# Substitutions in a nanobody against a DNA polymerase beta domain protein

The target is a DNA polymerase beta domain protein region from Geminocystaceae, possibly a single domain of a larger protein.

Target sequence: MSNELYYVQKGMKINYHQNRNINPIIQERLGVSWENIVSFCQHFKIKELALFGSILRDDFSVNSDVDFLITLSSDTNLNWTYFQLMEEELRNMINREIDIIFKENLEKSANWIRKKEILSTAEVIYES

Starting nanobody: QVQLQESGGGLVQPGGSLRLSCAASGFTRRDKYNSWVRQAPGEGREWVSDIYISDGIEFYADSVKGRFTIARDNVKNTLYLLMDSLKSDDTAVYYCARKKRFRPSKLEGFTHWGQGTQVTVSS

Predicted starting complex, target first:
Amino acid sequence: MSNELYYVQKGMKINYHQNRNINPIIQERLGVSWENIVSFCQHFKIKELALFGSILRDDFSVNSDVDFLITLSSDTNLNWTYFQLMEEELRNMINREIDIIFKENLEKSANWIRKKEILSTAEVIYES
Amino acid sequence: QVQLQESGGGLVQPGGSLRLSCAASGFTRRDKYNSWVRQAPGEGREWVSDIYISDGIEFYADSVKGRFTIARDNVKNTLYLLMDSLKSDDTAVYYCARKKRFRPSKLEGFTHWGQGTQVTVSS
């Protein structure tokens, strides 16, 4: 028996403030642990991860894509390699087809009706 | 079934411009990318550009970067290629296509192809 639980974790801070407010039905639809979502977001320096589209509605089905609205931290360079890796990891983690919209690109869009609909309905599931 | 139809090709002088269009009709699987691919006489196919349909992020081959612009009208289900500063090396049949995965430098995974439109840049 050892009480050598005196490990580095005593000085560590673990942030669990995000994710707890998500609708349980939506959390079940994602099918992914919060630890995996946090790890993914930290790896890609995501400032905010939100859901929109059918995952938030009653017409969501086993064949539905999951739609993500992503805000990157200001020091992240969005290039094709970064996008390819992010999309592949997210799709594999969710085990579904996905659609990604970057919030910065959405805010530049001339399609203000789509912009308003997405921004007004999106549900944030992670914030850094 | 998805059908893709290109238009807008033609004969143009070096330095000129053209706009290609690709109209899609019918049902599509959830392909995530629209693409332009070209084939010069006697050559293999060369990837030109992709657009990620959901976000509109654009990808270009080095040979066309800065001269060509890909665009998509999601309402009309129409893909465009705006070609500026055309060179004789741009002479080719241009195909629009769809694919599910972004795979740069690979001409694999295309789910649908158009019939092509001829672009000729004559000196």

The site combines a helical face of the target, carrying W80, F83, Q84 and R91, with a strand running from I98 to F102. Acidic E97 lies just before the strand and N105 just beyond it. In the starting design, the binder's CDR2 lies against the strand and reaches W80 and F83, CDR3 meets the helix and E97, and CDR1 forms salt bridges with D65 and D99.

Residues are numbered sequentially along each chain, not by an antibody scheme. All structures and binding effects described here are computed, and none has been measured in a laboratory. Each round modifies the current lead, which at first is the starting nanobody.

## Round 1: R101H

R101H, in CDR3, ranks about level with the starting design and is not kept. The arginine forms a salt bridge with target E97 but also rests against the like-charged target R91. Histidine, which is mostly neutral, touches both and hydrogen bonds to E97, so reduced repulsion may offset the lost salt bridge. Elsewhere, binder S54 trades its hydrogen bond to the backbone of target I100 for one to D99.

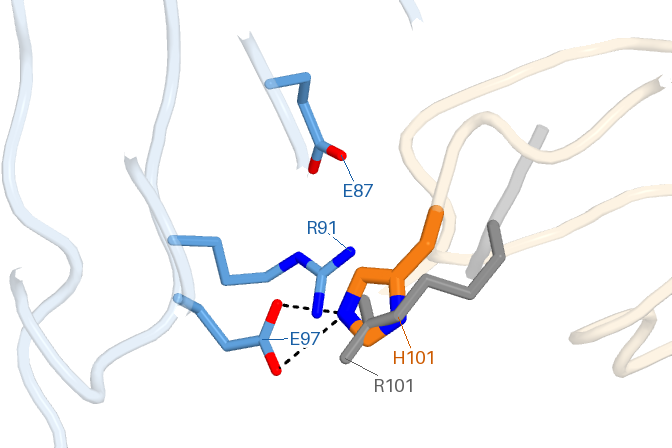
R101H near target E87, R91 and E97, with the old side chain in gray, the new one in orange and target residues in blue. Dashes in these pictures mark polar contacts in a single prediction; some don't hold up in repeat predictions, and the text doesn't count them.

## Round 2: R101D

R101D comes out behind in the prediction and is dropped. Aspartate loses the contact with target R91 and puts a negative charge near target E97. An attraction to E97 thus becomes a repulsion, which probably accounts for the result.

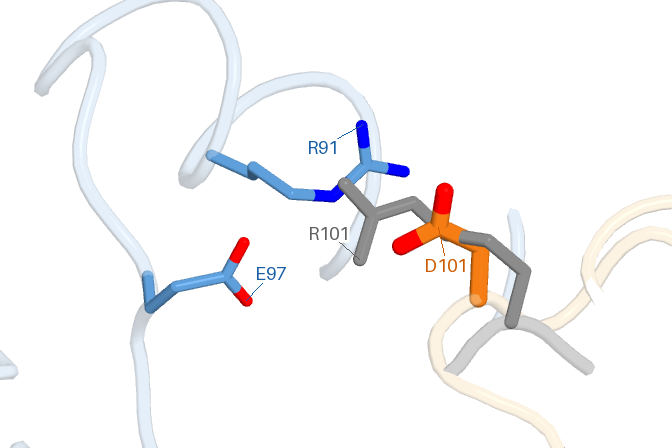
R101D with target R91 and E97.

## Round 3: R101Q

R101Q is computed to be unfavorable, so the starting design remains the current lead. Glutamine still lies against target R91, now without a like charge, but makes no bond to target E97. Relieving the repulsion appears insufficient when the link to E97 goes with it.

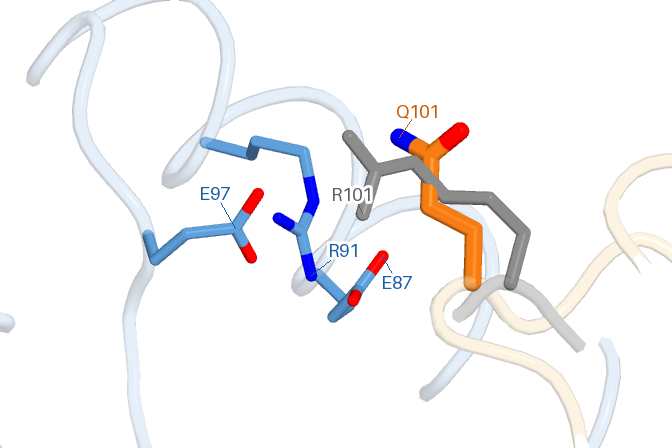
R101Q beside target E87, R91 and E97.

## Round 4: S54V

S54V, in CDR2, ranks better and becomes the current lead. Serine touches target D99 and hydrogen bonds to the backbone of I100. Valine gives up that bond, keeps the D99 contact and a backbone hydrogen bond to target R114, and adds contact with target I101. Its branched, nonpolar side chain plausibly suits this isoleucine better than a small hydroxyl does. Binder F59 and F102 also gain contacts, with target N79 and F83 respectively.

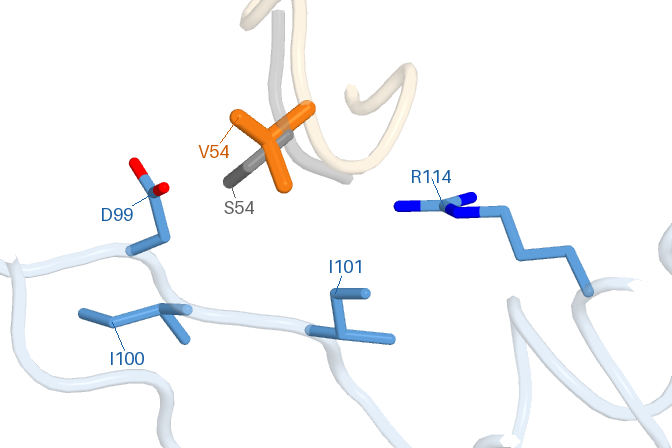
S54V with target D99, I100, I101 and R114.

## Round 5: D55Q

D55Q, in CDR2, is predicted to be very harmful and is discarded. The aspartate sits against target I101 and N105 and hydrogen bonds to N105 and the backbone of target F102. The variant cannot be placed reliably on the target, so its contacts are unknown. A short carboxylate may meet these hydrogen bond donors in a way that the longer, neutral glutamine cannot.

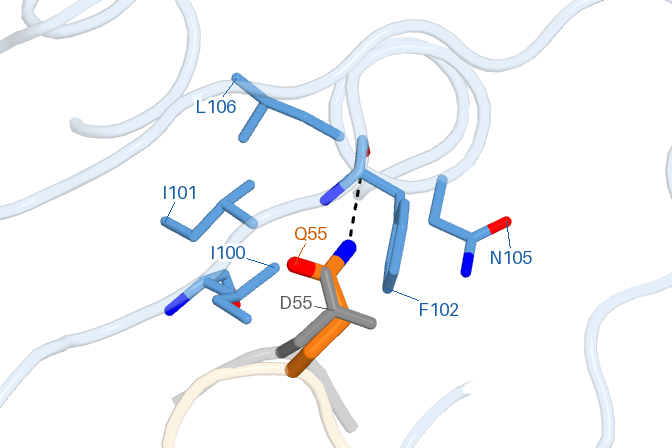
D55Q among target I100, I101, F102, N105 and L106.

## Round 6: K100R+G109A

The CDR3 pair K100R+G109A ranks worse than the current lead and is not retained. Arginine preserves the lysine's salt bridge with target E97 but not its close packing there, and binder K32 loses its hydrogen bond to the backbone of target I98. Position 109 has no stable contact with the target as either glycine or alanine. The cost cannot be assigned to one substitution.

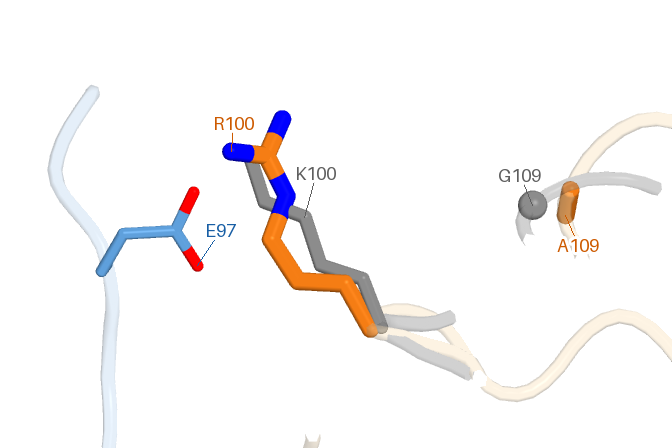
K100R+G109A, shown with target E97.

## Round 7: F102Y

With F102Y in CDR3, the design falls far behind in the prediction and is rejected. The binder's phenylalanine lies against W80, F83 and Q84 on the target helix, whereas the tyrosine variant has no dependable binding arrangement. Tyrosine adds only a hydroxyl, which suggests that this spot lacks either room or a hydrogen bond partner for it.

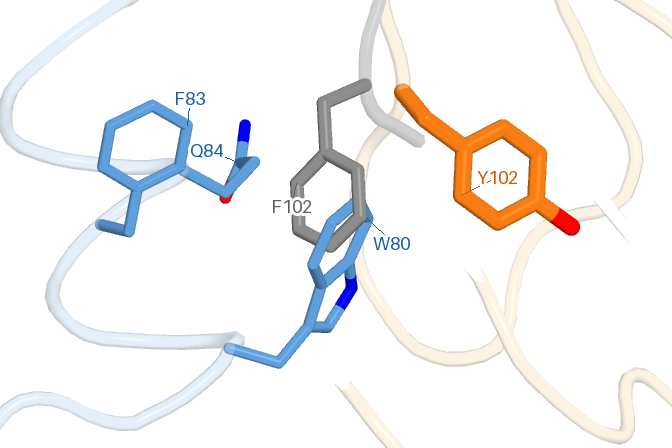
Binder F102Y with target W80, F83 and Q84.

## Round 8: Y52V

Y52V, in CDR2, is computed to be strongly unfavorable, and the current lead stands. Tyrosine spans the target's helix and strand, touching F83 and I100 and hydrogen bonding to the I100 backbone. The modelled complex with valine is too uncertain to interpret, but a short side chain without a hydroxyl is unlikely to bridge the same gap.

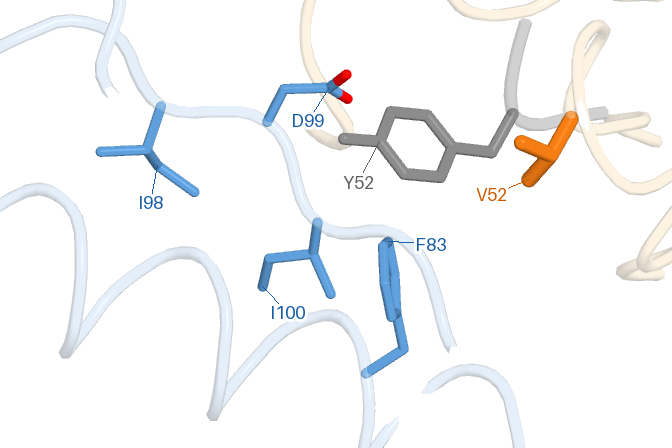
Y52V near target F83, I98, D99 and I100.

## Round 9: R101H

R101H, now made alongside V54, comes out ahead in the prediction, and the current lead becomes S54V+R101H. As in round 1, histidine touches target R91 and E97, replaces the salt bridge to E97 with a hydrogen bond, and removes the like charge beside R91. The backbone of binder S105 also gains a hydrogen bond to target Q84.

The histidine's own contacts do not explain why the two rounds differ. One possibility is that the earlier benefit was cancelled by the accompanying rearrangement of binder S54, which is no longer present.

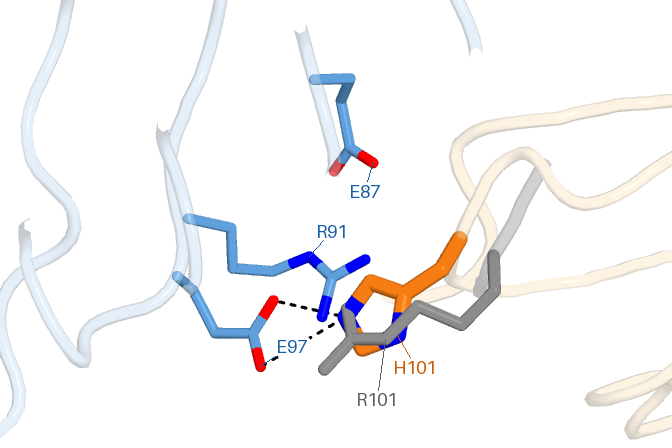
R101H in the V54 design, with target E87, R91 and E97.

## Round 10: K100P

K100P ranks far worse and is set aside. Lysine rests against target E97 and forms a salt bridge with it, while proline makes no lasting contact with the target. The bond between binder S105 and target Q84 also disappears. Besides removing the charge, proline restricts the backbone and may distort CDR3.

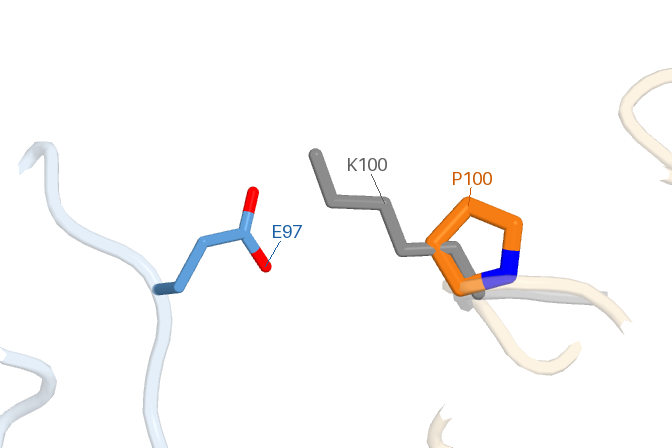
K100P beside target E97.

## Round 11: D55H+P104S

D55H+P104S is predicted to be severely harmful and is not carried forward. It replaces both the CDR2 aspartate that bonds to target F102 and N105 and a CDR3 proline that touches target W80 and Q84. No trustworthy placement emerges for the variant. Given round 5, losing the aspartate could be enough, but the effect of P104S is not isolated.

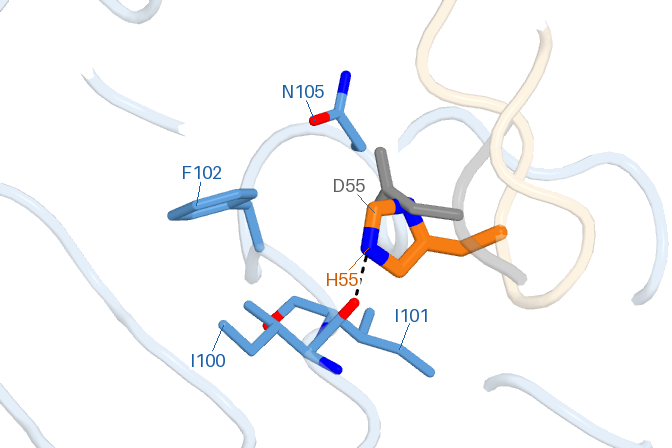
D55H with target I100, I101, F102 and N105.

## Round 12: D55V

D55V comes out far behind in the prediction, leaving the current lead unchanged. Again the binder's position on the target is unresolved. Valine is close to aspartate in size, but its side chain cannot hydrogen bond to target N105 or the target F102 backbone. The nonpolar chemistry that suits binder position 54 apparently does not suit its neighbor.

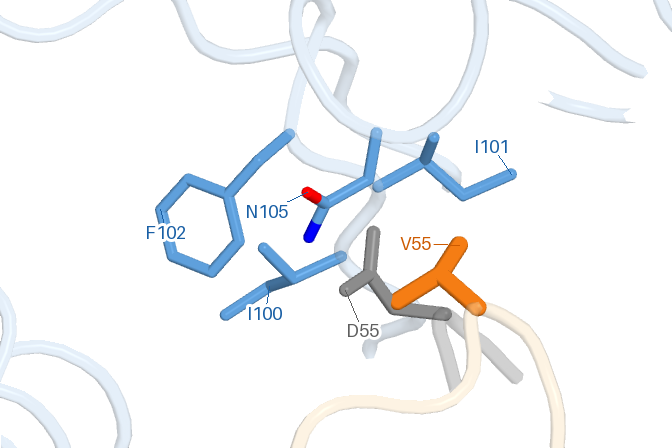
D55V laid onto the earlier design's pose, with target I100, I101, F102 and N105.

## Round 13: I57T

I57T, in CDR2, is computed to be highly unfavorable and is dropped. Isoleucine makes a hydrophobic contact with target L78. The smaller, polar threonine loses it and instead hydrogen bonds to target N105. The new bond seems a poor replacement for covering the leucine.

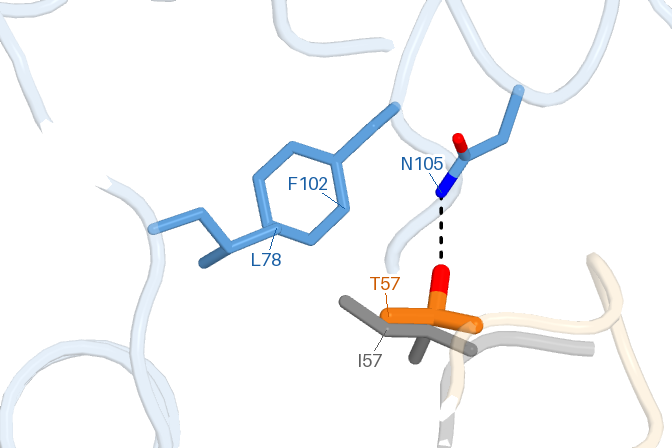
I57T near target L78, F102 and N105.

## Round 14: H101K

H101K ranks much worse than the current lead and is rejected. Lysine keeps the histidine's contact with target R91 but, despite its positive charge, does not engage target E97. Binder D55 also loses its packing against target N105. These losses appear to outweigh gains elsewhere, including a salt bridge between binder R103 and target E87.

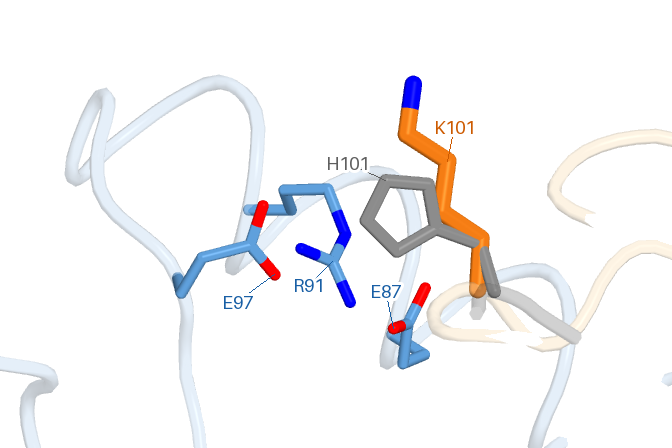
H101K with target E87, R91 and E97.

## Round 15: F102A+R103Q

F102A+R103Q, in CDR3, is predicted to be helpful, and both substitutions join the current lead. Alanine retains the phenylalanine's contacts with target W80 and Q84 but no longer reaches F83. Glutamine removes a positive charge near target R91, and its backbone hydrogen bonds to W80.

The surroundings of target W80 also shift: binder Y33 and D50 gain contact with it as W47 and P104 lose theirs. The benefit may come from this repacking, from reduced repulsion or from both, since neither substitution is tested alone. Despite the result for F102Y, an aromatic ring at binder position 102 is dispensable in this combination.

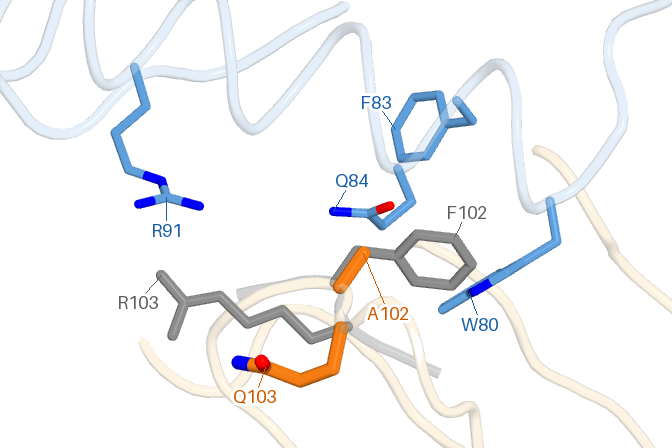
F102A+R103Q with target W80, F83, Q84 and R91.

## Round 16: R30Y+H101W

R30Y+H101W ranks worse and is not adopted. In CDR1, R30 only grazes target E97, and tyrosine finds no consistent contact. In CDR3, tryptophan stays against target R91 but loses the histidine's hydrogen bond to E97. New interactions, including a salt bridge from binder R29 to target D65, evidently do not compensate. The lost E97 bond fits the earlier pattern at position 101, although R30Y may also contribute.

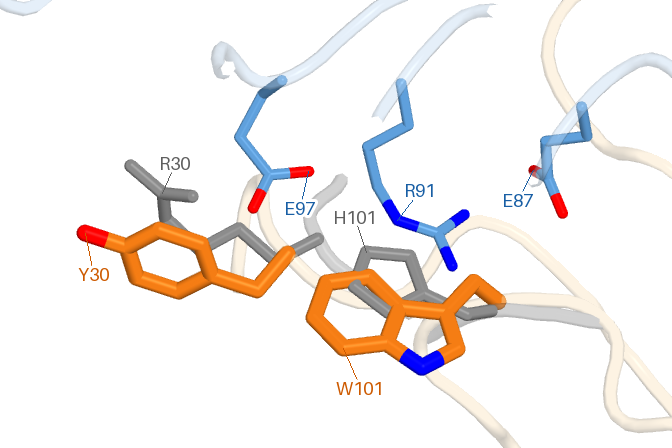
R30Y+H101W, shown with target E87, R91 and E97.

## The final design

The best design overall is S54V+R101H+F102A+R103Q. It ranks far better than the starting nanobody, and its interface is predicted with confidence.

Final sequence: QVQLQESGGGLVQPGGSLRLSCAASGFTRRDKYNSWVRQAPGEGREWVSDIYIVDGIEFYADSVKGRFTIARDNVKNTLYLLMDSLKSDDTAVYYCARKKHAQPSKLEGFTHWGQGTQVTVSS

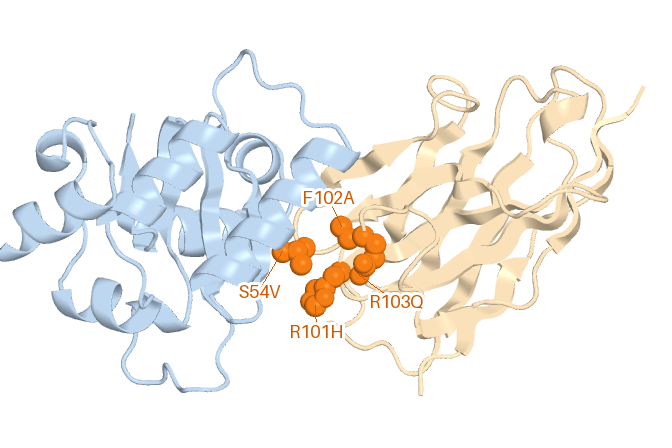
The whole final complex, with the target in pale blue, the binder in pale orange and the side chains that differ from the start as orange spheres.

## What the target favors in a binder

Along the target strand, the predictions favor a CDR2 that combines backbone recognition with hydrophobic contact. Binder Y52 supplies a ring for target F83 and a hydrogen bond to the I100 backbone, while binder D55 supplies a short acidic side chain for target N105 and the F102 backbone. Branched nonpolar residues suit binder positions 54 and 57, facing target I101 and L78 respectively.

At the target's charged pair, E97 and R91, the predictions favor engaging the glutamate without putting positive charge beside the arginine. Binder K100 provides the salt bridge and H101 the hydrogen bond. Every tested design in which position 101 loses its bond to E97 ranks worse.

On the helix, target W80 and F83 are met by the aromatic binder residues Y33 and F59, whose roles are inferred from contacts alone. Nearby, the predictions favor a small residue at binder position 102 together with a neutral one at 103.

The binder changes that the predictions most strongly discourage are replacing D55, shortening Y52 to valine, and introducing threonine at 57, proline at 100, lysine at 101 or tyrosine at 102.